Client: One lysine in this target's site sits among hydrophobic residues and meets a phenylalanine, a glutamate and an aspartate from the binder. The target is an ABC1 atypical kinase-like domain-containing protein from Bilateria, possibly just one domain of it.

Target sequence: MLLLDFGASREYSKPFMDQYVRILKAACDGDRDTVLKVSKDLGFLTGYESKVMEEAHVDAVMILGEVFRKEGKYDFGHQDMTRRIQNLAQIMLTHRLCPPPEEVYSLHRKLSGVFLLCTKLNIALDCRSKFIRLYNQYVFG

Starting minibinder, 66 residues: PSASERVVGFYREMYEDFMRIVIRRLRNGASLSPKELAAVLLSFEIAGFEALRPLVEEVVELNARQ

Co-folded model of the target and the binder:
């Protein structure tokens, strides 16, 4: 039987994962400057984007930060997340200079799929405790 | 576990919590519309968390009884 055909078939490099976790923590902490800096380091942004694109990208990441910042259950049903994400996506489609790295796209689909479904089904999840546990156990380098 | 497994596992835990909430609602008499069920199934296929397939199968079975 196929026991372990997840994660392993989508292996991500350590340097990429370190920066990805760093972006999530920066978003959780409300640190927009670090989100922008690491986004350039990671290849989400080229560094030549317009200010409008930079702001839209950081705003989109900060929406994830809201989810991980909330003590207890985050109530996706009482947030305007879908409209806010759609507005930002429209801006980014107009202003994006290059596609995001494949690793980002792969991970982003997993996370956004959960959040979108929670929104559609009016579900509340405790995301912060899981994220803090991940961060506290994560080993950089 | 590897760095990849730690982050992917974190996402899988959120997915599992989501699925168990849906299952609890279905056991309590709620239902998913055909579009909602299709969205759950598509999201599962995209996310690729094969270990959660038994929960997805339970959602399908419970919803069919509604």
């Amino acid at each position: 039987m196929l026991l372990l055909d997840f994660g392993a078939s989508r292996e991500y490099s350590k340097p990429f994962m370190d920066q990805y976790v760093r972006i999530l923590k920066a978003a959780c902490d409300g640190d927009r400057d670090t989100v922008l800096k690491v986004s350039k380091d990671l290849g989400f942004l080229t560094g030549y984007e317009s200010k409008v694109m930079e702001e839209a990208h950081v705003d989109a990441v900060m929406i994830l930060g809201e989810v991980f910042r909330k003590e207890g259950k985050y109530d996706f049903g009482h947030q305007d997340m879908t409209r806010r994400i759609q507005n930002l996506a429209q801006i980014m489609l107009t202003h994006r200079l290059c596609p995001p790295p494949e690793e980002v796209y792969s991970l982003h689909r997993k996370l956004s799929g959960v959040f979108l479904l929670c929104t559609k089904l009016n579900i509340a999840l405790d995301c912060r405790s899981k994220f803090i546990r991940l961060y506290n156990q994560y080993v950089f380098g | 576990p590897s760095a990849s497994e730690r982050v992917v596992g974190f996402y899988r835990e959120m997915y599992e919590d989501f699925m168990r909430i849906v299952i609890r609602r279905l056991r309590n008499g709620a239902s998913l519309s055909p579009k909602e069920l299709a969205a759950v199934l598509l999201s599962f296929e995209i996310a690729g968390f094969e270990a959660l397939r038994p929960l997805v199968e339970e959602v399908v079975e419970l919803n069919a009884r509604q």

Consultant: That is target Lys130, which faces the first of the binder's two contacting helices. All the structures and binding effects here come from computation, not measurement. Each candidate is built on the incumbent, the best design so far, and compared with it.

Client: How does the binder fare with isoleucine 21 to tryptophan plus arginine 25 to glutamate?

Consultant: It comes out behind in the prediction. On the first helix, Trp21 keeps target Ile123 and adds Leu125, but Glu25 loses the arginine's hydrogen bonds to the backbone of target Leu121 and Asn122. That loss may matter, though this candidate cannot separate the substitutions.

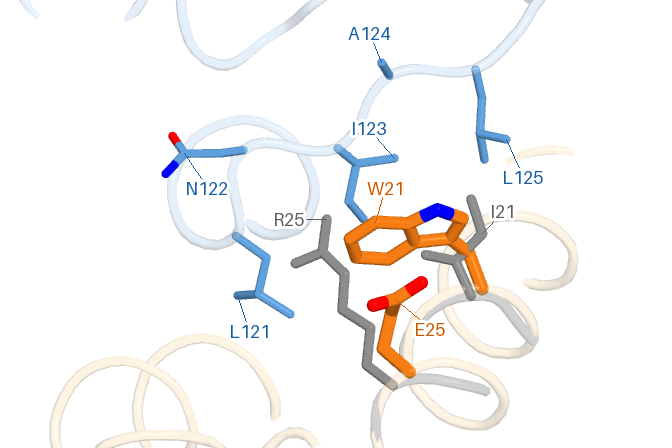
Isoleucine 21 to tryptophan and arginine 25 to glutamate, with old side chains gray, new ones orange, and target Leu121 through Leu125 blue. Dashes in these pictures mark polar contacts in a single prediction; the description keeps to bonds found in a majority of the models.

Client: What about arginine 12 to serine with glutamate 13 to arginine?

Consultant: Predicted affinity is lower. Binder position 12 has no lasting contact either way, while position 13 gives up packing against target Lys130 and a salt bridge to Arg133. A positive charge near those two is plausibly unwelcome.

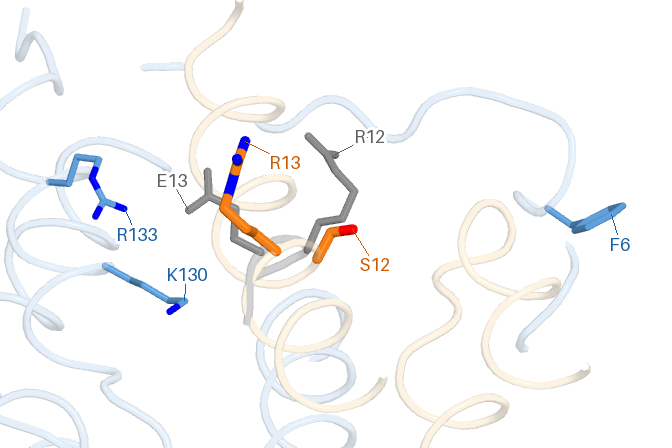
Arginine 12 to serine and glutamate 13 to arginine, with target Lys130 and Arg133.

Client: And methionine 19 to leucine?

Consultant: This candidate comes out ahead in the prediction and becomes the incumbent. Neither side chain steadily touches the target from this first-helix position. Binder Tyr15 gains contact with target Leu117, so the benefit may be indirect.

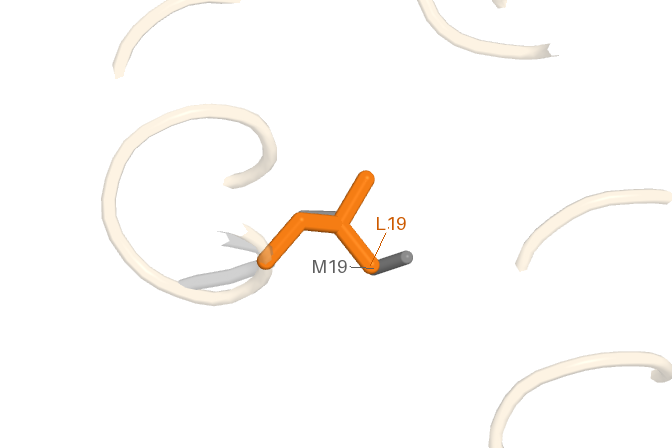
Methionine 19 to leucine, with no target residue near enough to draw.

Client: What does valine 7 to leucine do?

Consultant: It is predicted to diminish binding. Early in the first helix, both residues rest against target Met17 and Tyr20, but leucine trades Leu134 for Leu107, and binder Ser2 and Ser4 lose contacts with target Glu11. The longer side chain may shift this end of the helix.

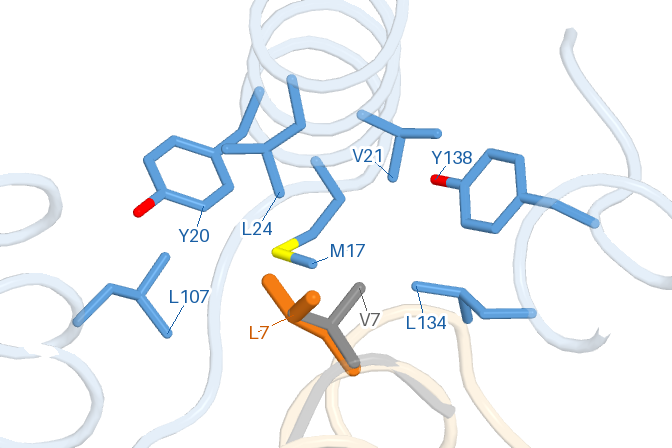
Valine 7 to leucine, among target Met17, Tyr20, Leu107 and Leu134.

Client: How about glutamate 13 to serine?

Consultant: The prediction is level, so Glu13 stays. Serine forfeits the salt bridge to target Arg133 but still lies against Lys130 and hydrogen-bonds to it. A neutral polar residue apparently suffices.

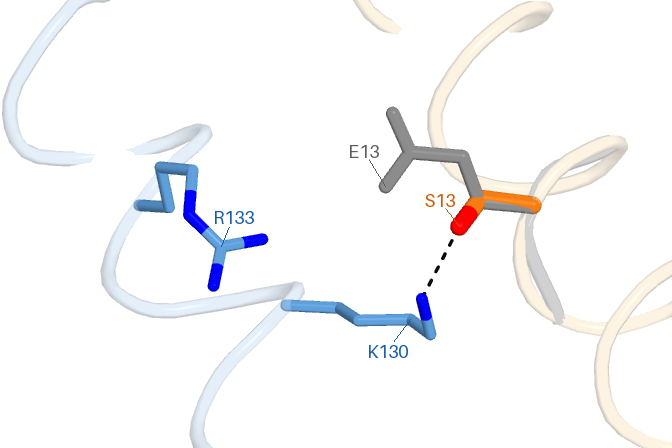
Glutamate 13 to serine, beside target Lys130 and Arg133.

Client: Suppose we pair methionine 14 to glutamate with isoleucine 21 to phenylalanine?

Consultant: Predicted affinity is far lower. Glu14 keeps target Cys127 and forms a salt bridge with Lys130, while Phe21 adds Leu125 to its Ile123 contact. Elsewhere, binder Val7, Tyr15 and Arg25 lose some packing. Burying a charge in hydrophobic surroundings may cost more than the bridge repays, but neither substitution is isolated.

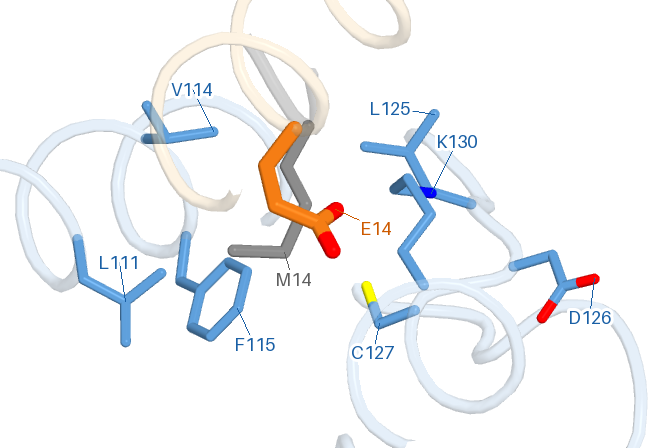
Methionine 14 to glutamate, with target Val114, Phe115, Cys127 and Lys130.

Client: And arginine 25 to tyrosine?

Consultant: That candidate is inferior by the score. Arginine hydrogen-bonds to the backbone of target Leu121 and Asn122 and leans on Ile123, whereas tyrosine finds no stable hold. Its rigid ring probably cannot present a donor to that loop as flexible arginine does.

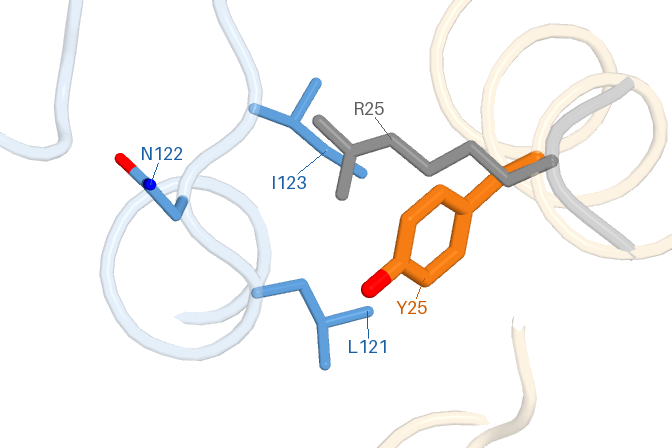
Arginine 25 to tyrosine, near target Leu121, Asn122 and Ile123.

Client: What happens with isoleucine 21 to valine?

Consultant: Predicted binding is essentially unchanged, and Ile21 stays. Valine still reaches target Ile123, so isoleucine's extra carbon seems dispensable.

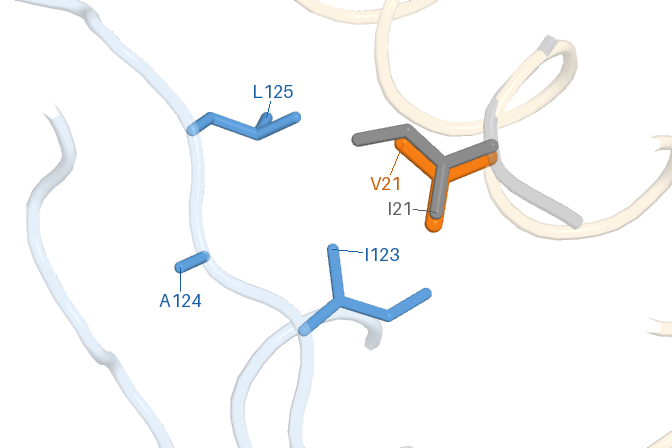
Isoleucine 21 to valine, with target Ile123, Ala124 and Leu125.

Client: What about arginine 6 to glutamine together with glycine 9 to serine?

Consultant: They roughly tie with the incumbent by the score, and neither is kept. Binder position 6 only grazes target Leu134 and Gln137, plus Tyr138 as glutamine. Position 9 makes no sustained contact in either form.

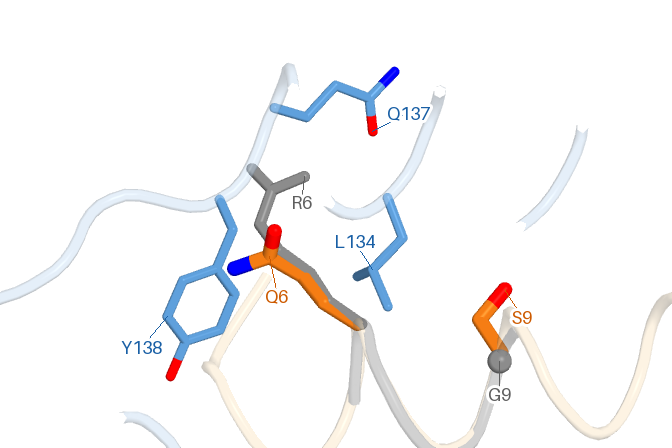
Arginine 6 to glutamine and glycine 9 to serine, with target Leu134, Gln137 and Tyr138.

Client: How does arginine 25 to threonine compare?

Consultant: It falls behind in the prediction. Threonine loses the hold on target Leu121, Asn122 and Ile123, presumably being too short. Glutamate, tyrosine and threonine all drop the same backbone hydrogen bonds, which suggests those bonds matter.

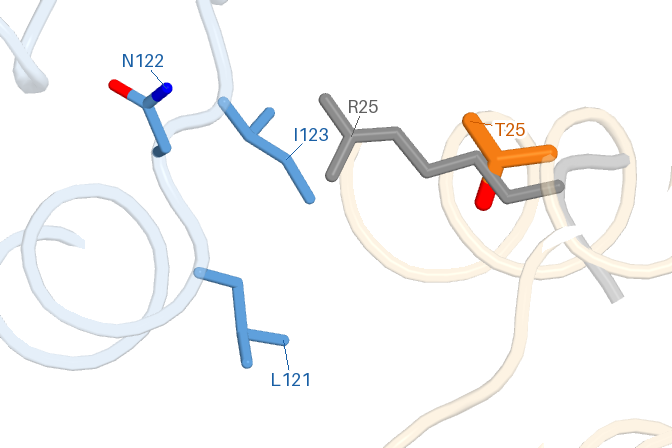
Arginine 25 to threonine, near target Leu121, Asn122 and Ile123.

Client: And glutamate 5 to lysine?

Consultant: Predicted affinity holds steady, so the incumbent stands. Binder Glu5 sits close to the like charge of target Glu11, while lysine merely brushes that residue. Relieving the repulsion seems worth little, perhaps because water screens it.

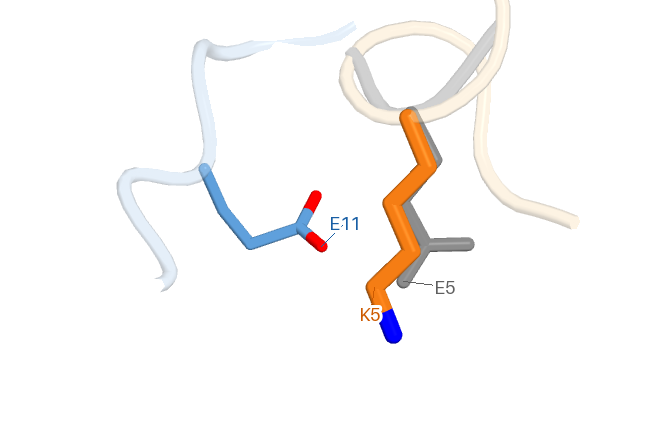
Glutamate 5 to lysine, beside target Glu11.

Client: What does arginine 6 to glutamine do alone?

Consultant: It makes no real difference to the prediction and is not kept. Glutamine again skims target Leu134, Gln137 and Tyr138, and arginine has little contact to lose.

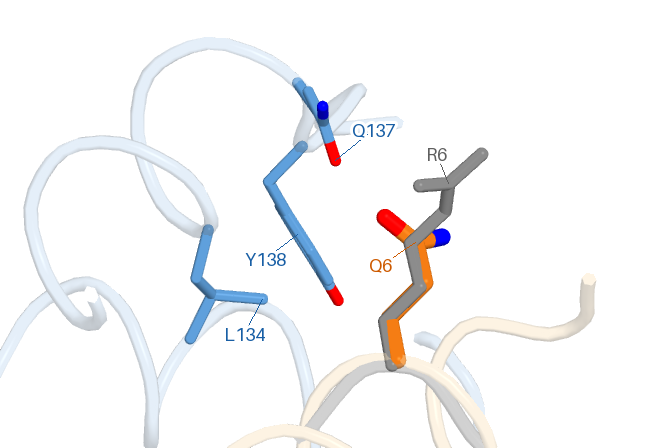
Arginine 6 to glutamine, with target Leu134, Gln137 and Tyr138.

Client: How about valine 8 to isoleucine?

Consultant: The two are comparable by the score, and Val8 stays. Valine lightly touches target Tyr12 and Leu107, whereas isoleucine settles against Ala8 and Tyr12. Added contact does not necessarily raise predicted affinity.

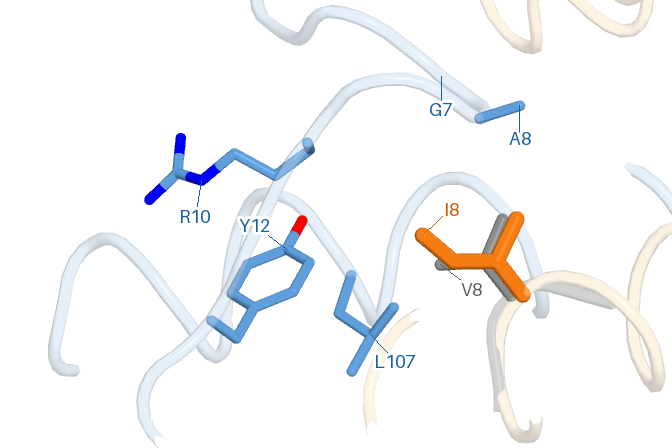
Valine 8 to isoleucine, near target Ala8, Tyr12 and Leu107.

Client: What comes of phenylalanine 10 to methionine plus tyrosine 15 to phenylalanine?

Consultant: The pair is predicted to boost binding, and both join Leu19 in the incumbent. Met10 meets the same target residues as the ring it replaces: Phe68, Lys130, Phe131 and Leu134. Phe15 keeps target Leu117 but loses Val114, and binder Met14 gains target Phe115 and Lys130. Flexible methionine may fit better, or shedding a hydroxyl may suit the hydrophobic surface, but the credit cannot be divided.

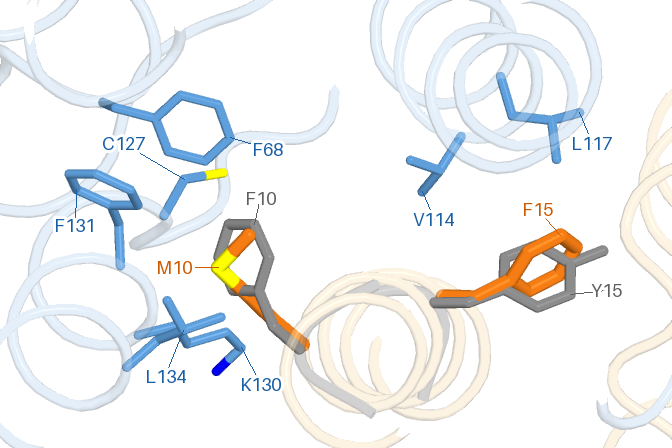
Phenylalanine 10 to methionine and tyrosine 15 to phenylalanine, with target Phe68, Val114, Leu117 and Phe131.

Client: And phenylalanine 18 to glycine?

Consultant: Predicted affinity is higher, so Gly18 is carried forward. The first-helix ring lies against target Leu117, Cys118, Leu121 and Ile123, while glycine hardly reaches the target. Binder Met14 gains target Val114 but loses Leu111, and binder Glu13 moves its salt bridge from target Arg133 to Lys130. The contacts do not readily explain the gain, especially as glycine usually destabilizes helices. Removing bulk may let the helix settle differently.

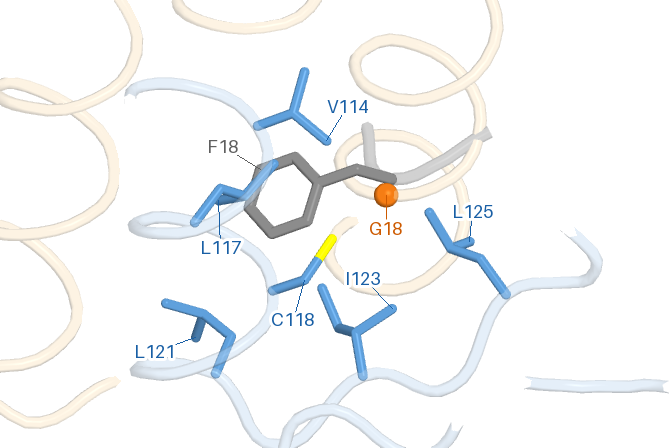
Phenylalanine 18 to glycine, with target Leu117, Cys118, Leu121 and Ile123.

Client: What about glutamate 36 to valine, on the second helix?

Consultant: The prediction stays about even, and Glu36 remains. Both side chains rest on target Leu121, so glutamate's carbon stem apparently serves as well as valine.

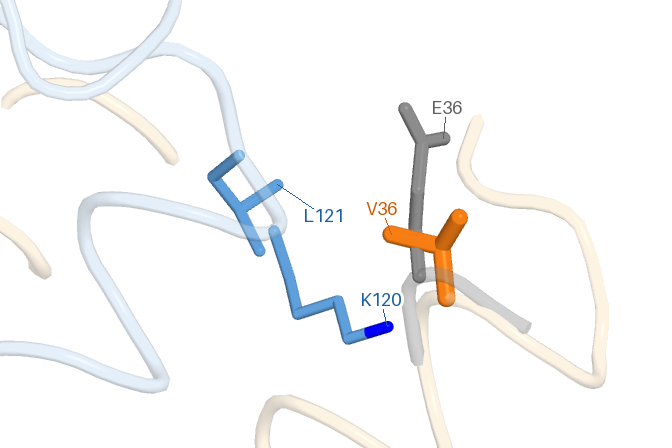
Glutamate 36 to valine, beside target Lys120 and Leu121.

Client: How does serine 43 to arginine fare?

Consultant: It is on a par by the score, leaving the incumbent in place. Either residue contacts target Gly113, Leu116 and Leu117 from the second helix. With arginine, binder Leu19, Val40 and Leu42 lose contacts, which may offset anything its length offers.

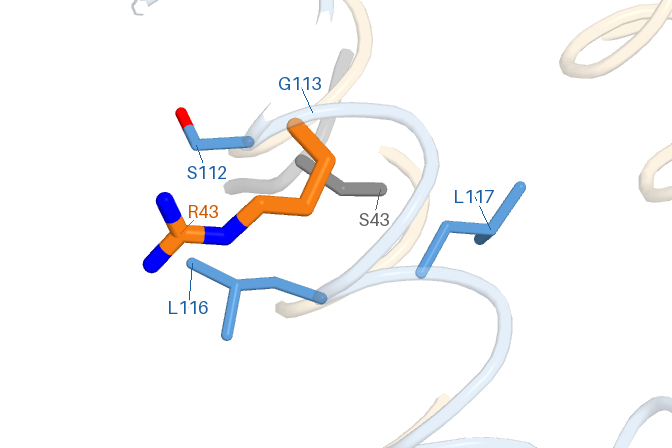
Serine 43 to arginine, with target Gly113, Leu116 and Leu117.

Client: Which design ranks best overall?

Consultant: The one combining methionine 19 to leucine, phenylalanine 10 to methionine, tyrosine 15 to phenylalanine and phenylalanine 18 to glycine. It comes out far ahead of the start in the prediction, and its interface is modelled with confidence.

Its sequence: PSASERVVGMYREMFEDGLRIVIRRLRNGASLSPKELAAVLLSFEIAGFEALRPLVEEVVELNARQ

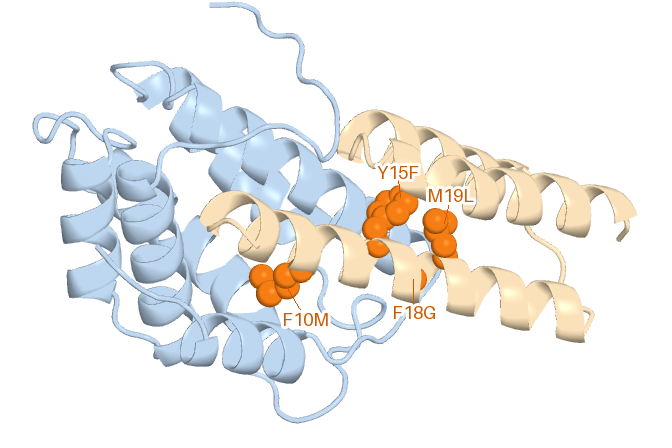
The whole final complex, with the target pale blue, the binder pale orange, and side chains that differ from the start as orange spheres.

Client: So what does this target want from a binder?

Consultant: The predictions favor a first helix with a hydrophobic face of measured bulk. Binder Val7 meets target Met17 and Tyr20, binder Met10 and Met14 share target Phe68, and binder Phe15 and Leu19 cover target Leu117. Glycine is preferred to phenylalanine at binder position 18, and either isoleucine or valine serves at 21. The second helix adds packing along target Leu116, Leu117 and Leu121, with some latitude at binder positions 36 and 43.

Among polar residues, binder Arg25 has the clearest support, donating hydrogen bonds to the target backbone. Binder Glu13 and Asp17 pair with target Lys130, though serine also serves at 13. Binder Tyr11 hydrogen-bonds to target Tyr20, but no candidate varies it or Asp17.

The predictions argue against replacing binder Arg25 or lengthening Val7 to leucine. Less certainly, because the evidence comes from paired substitutions, they disfavor a positive charge at binder position 13 and a negative one at 14.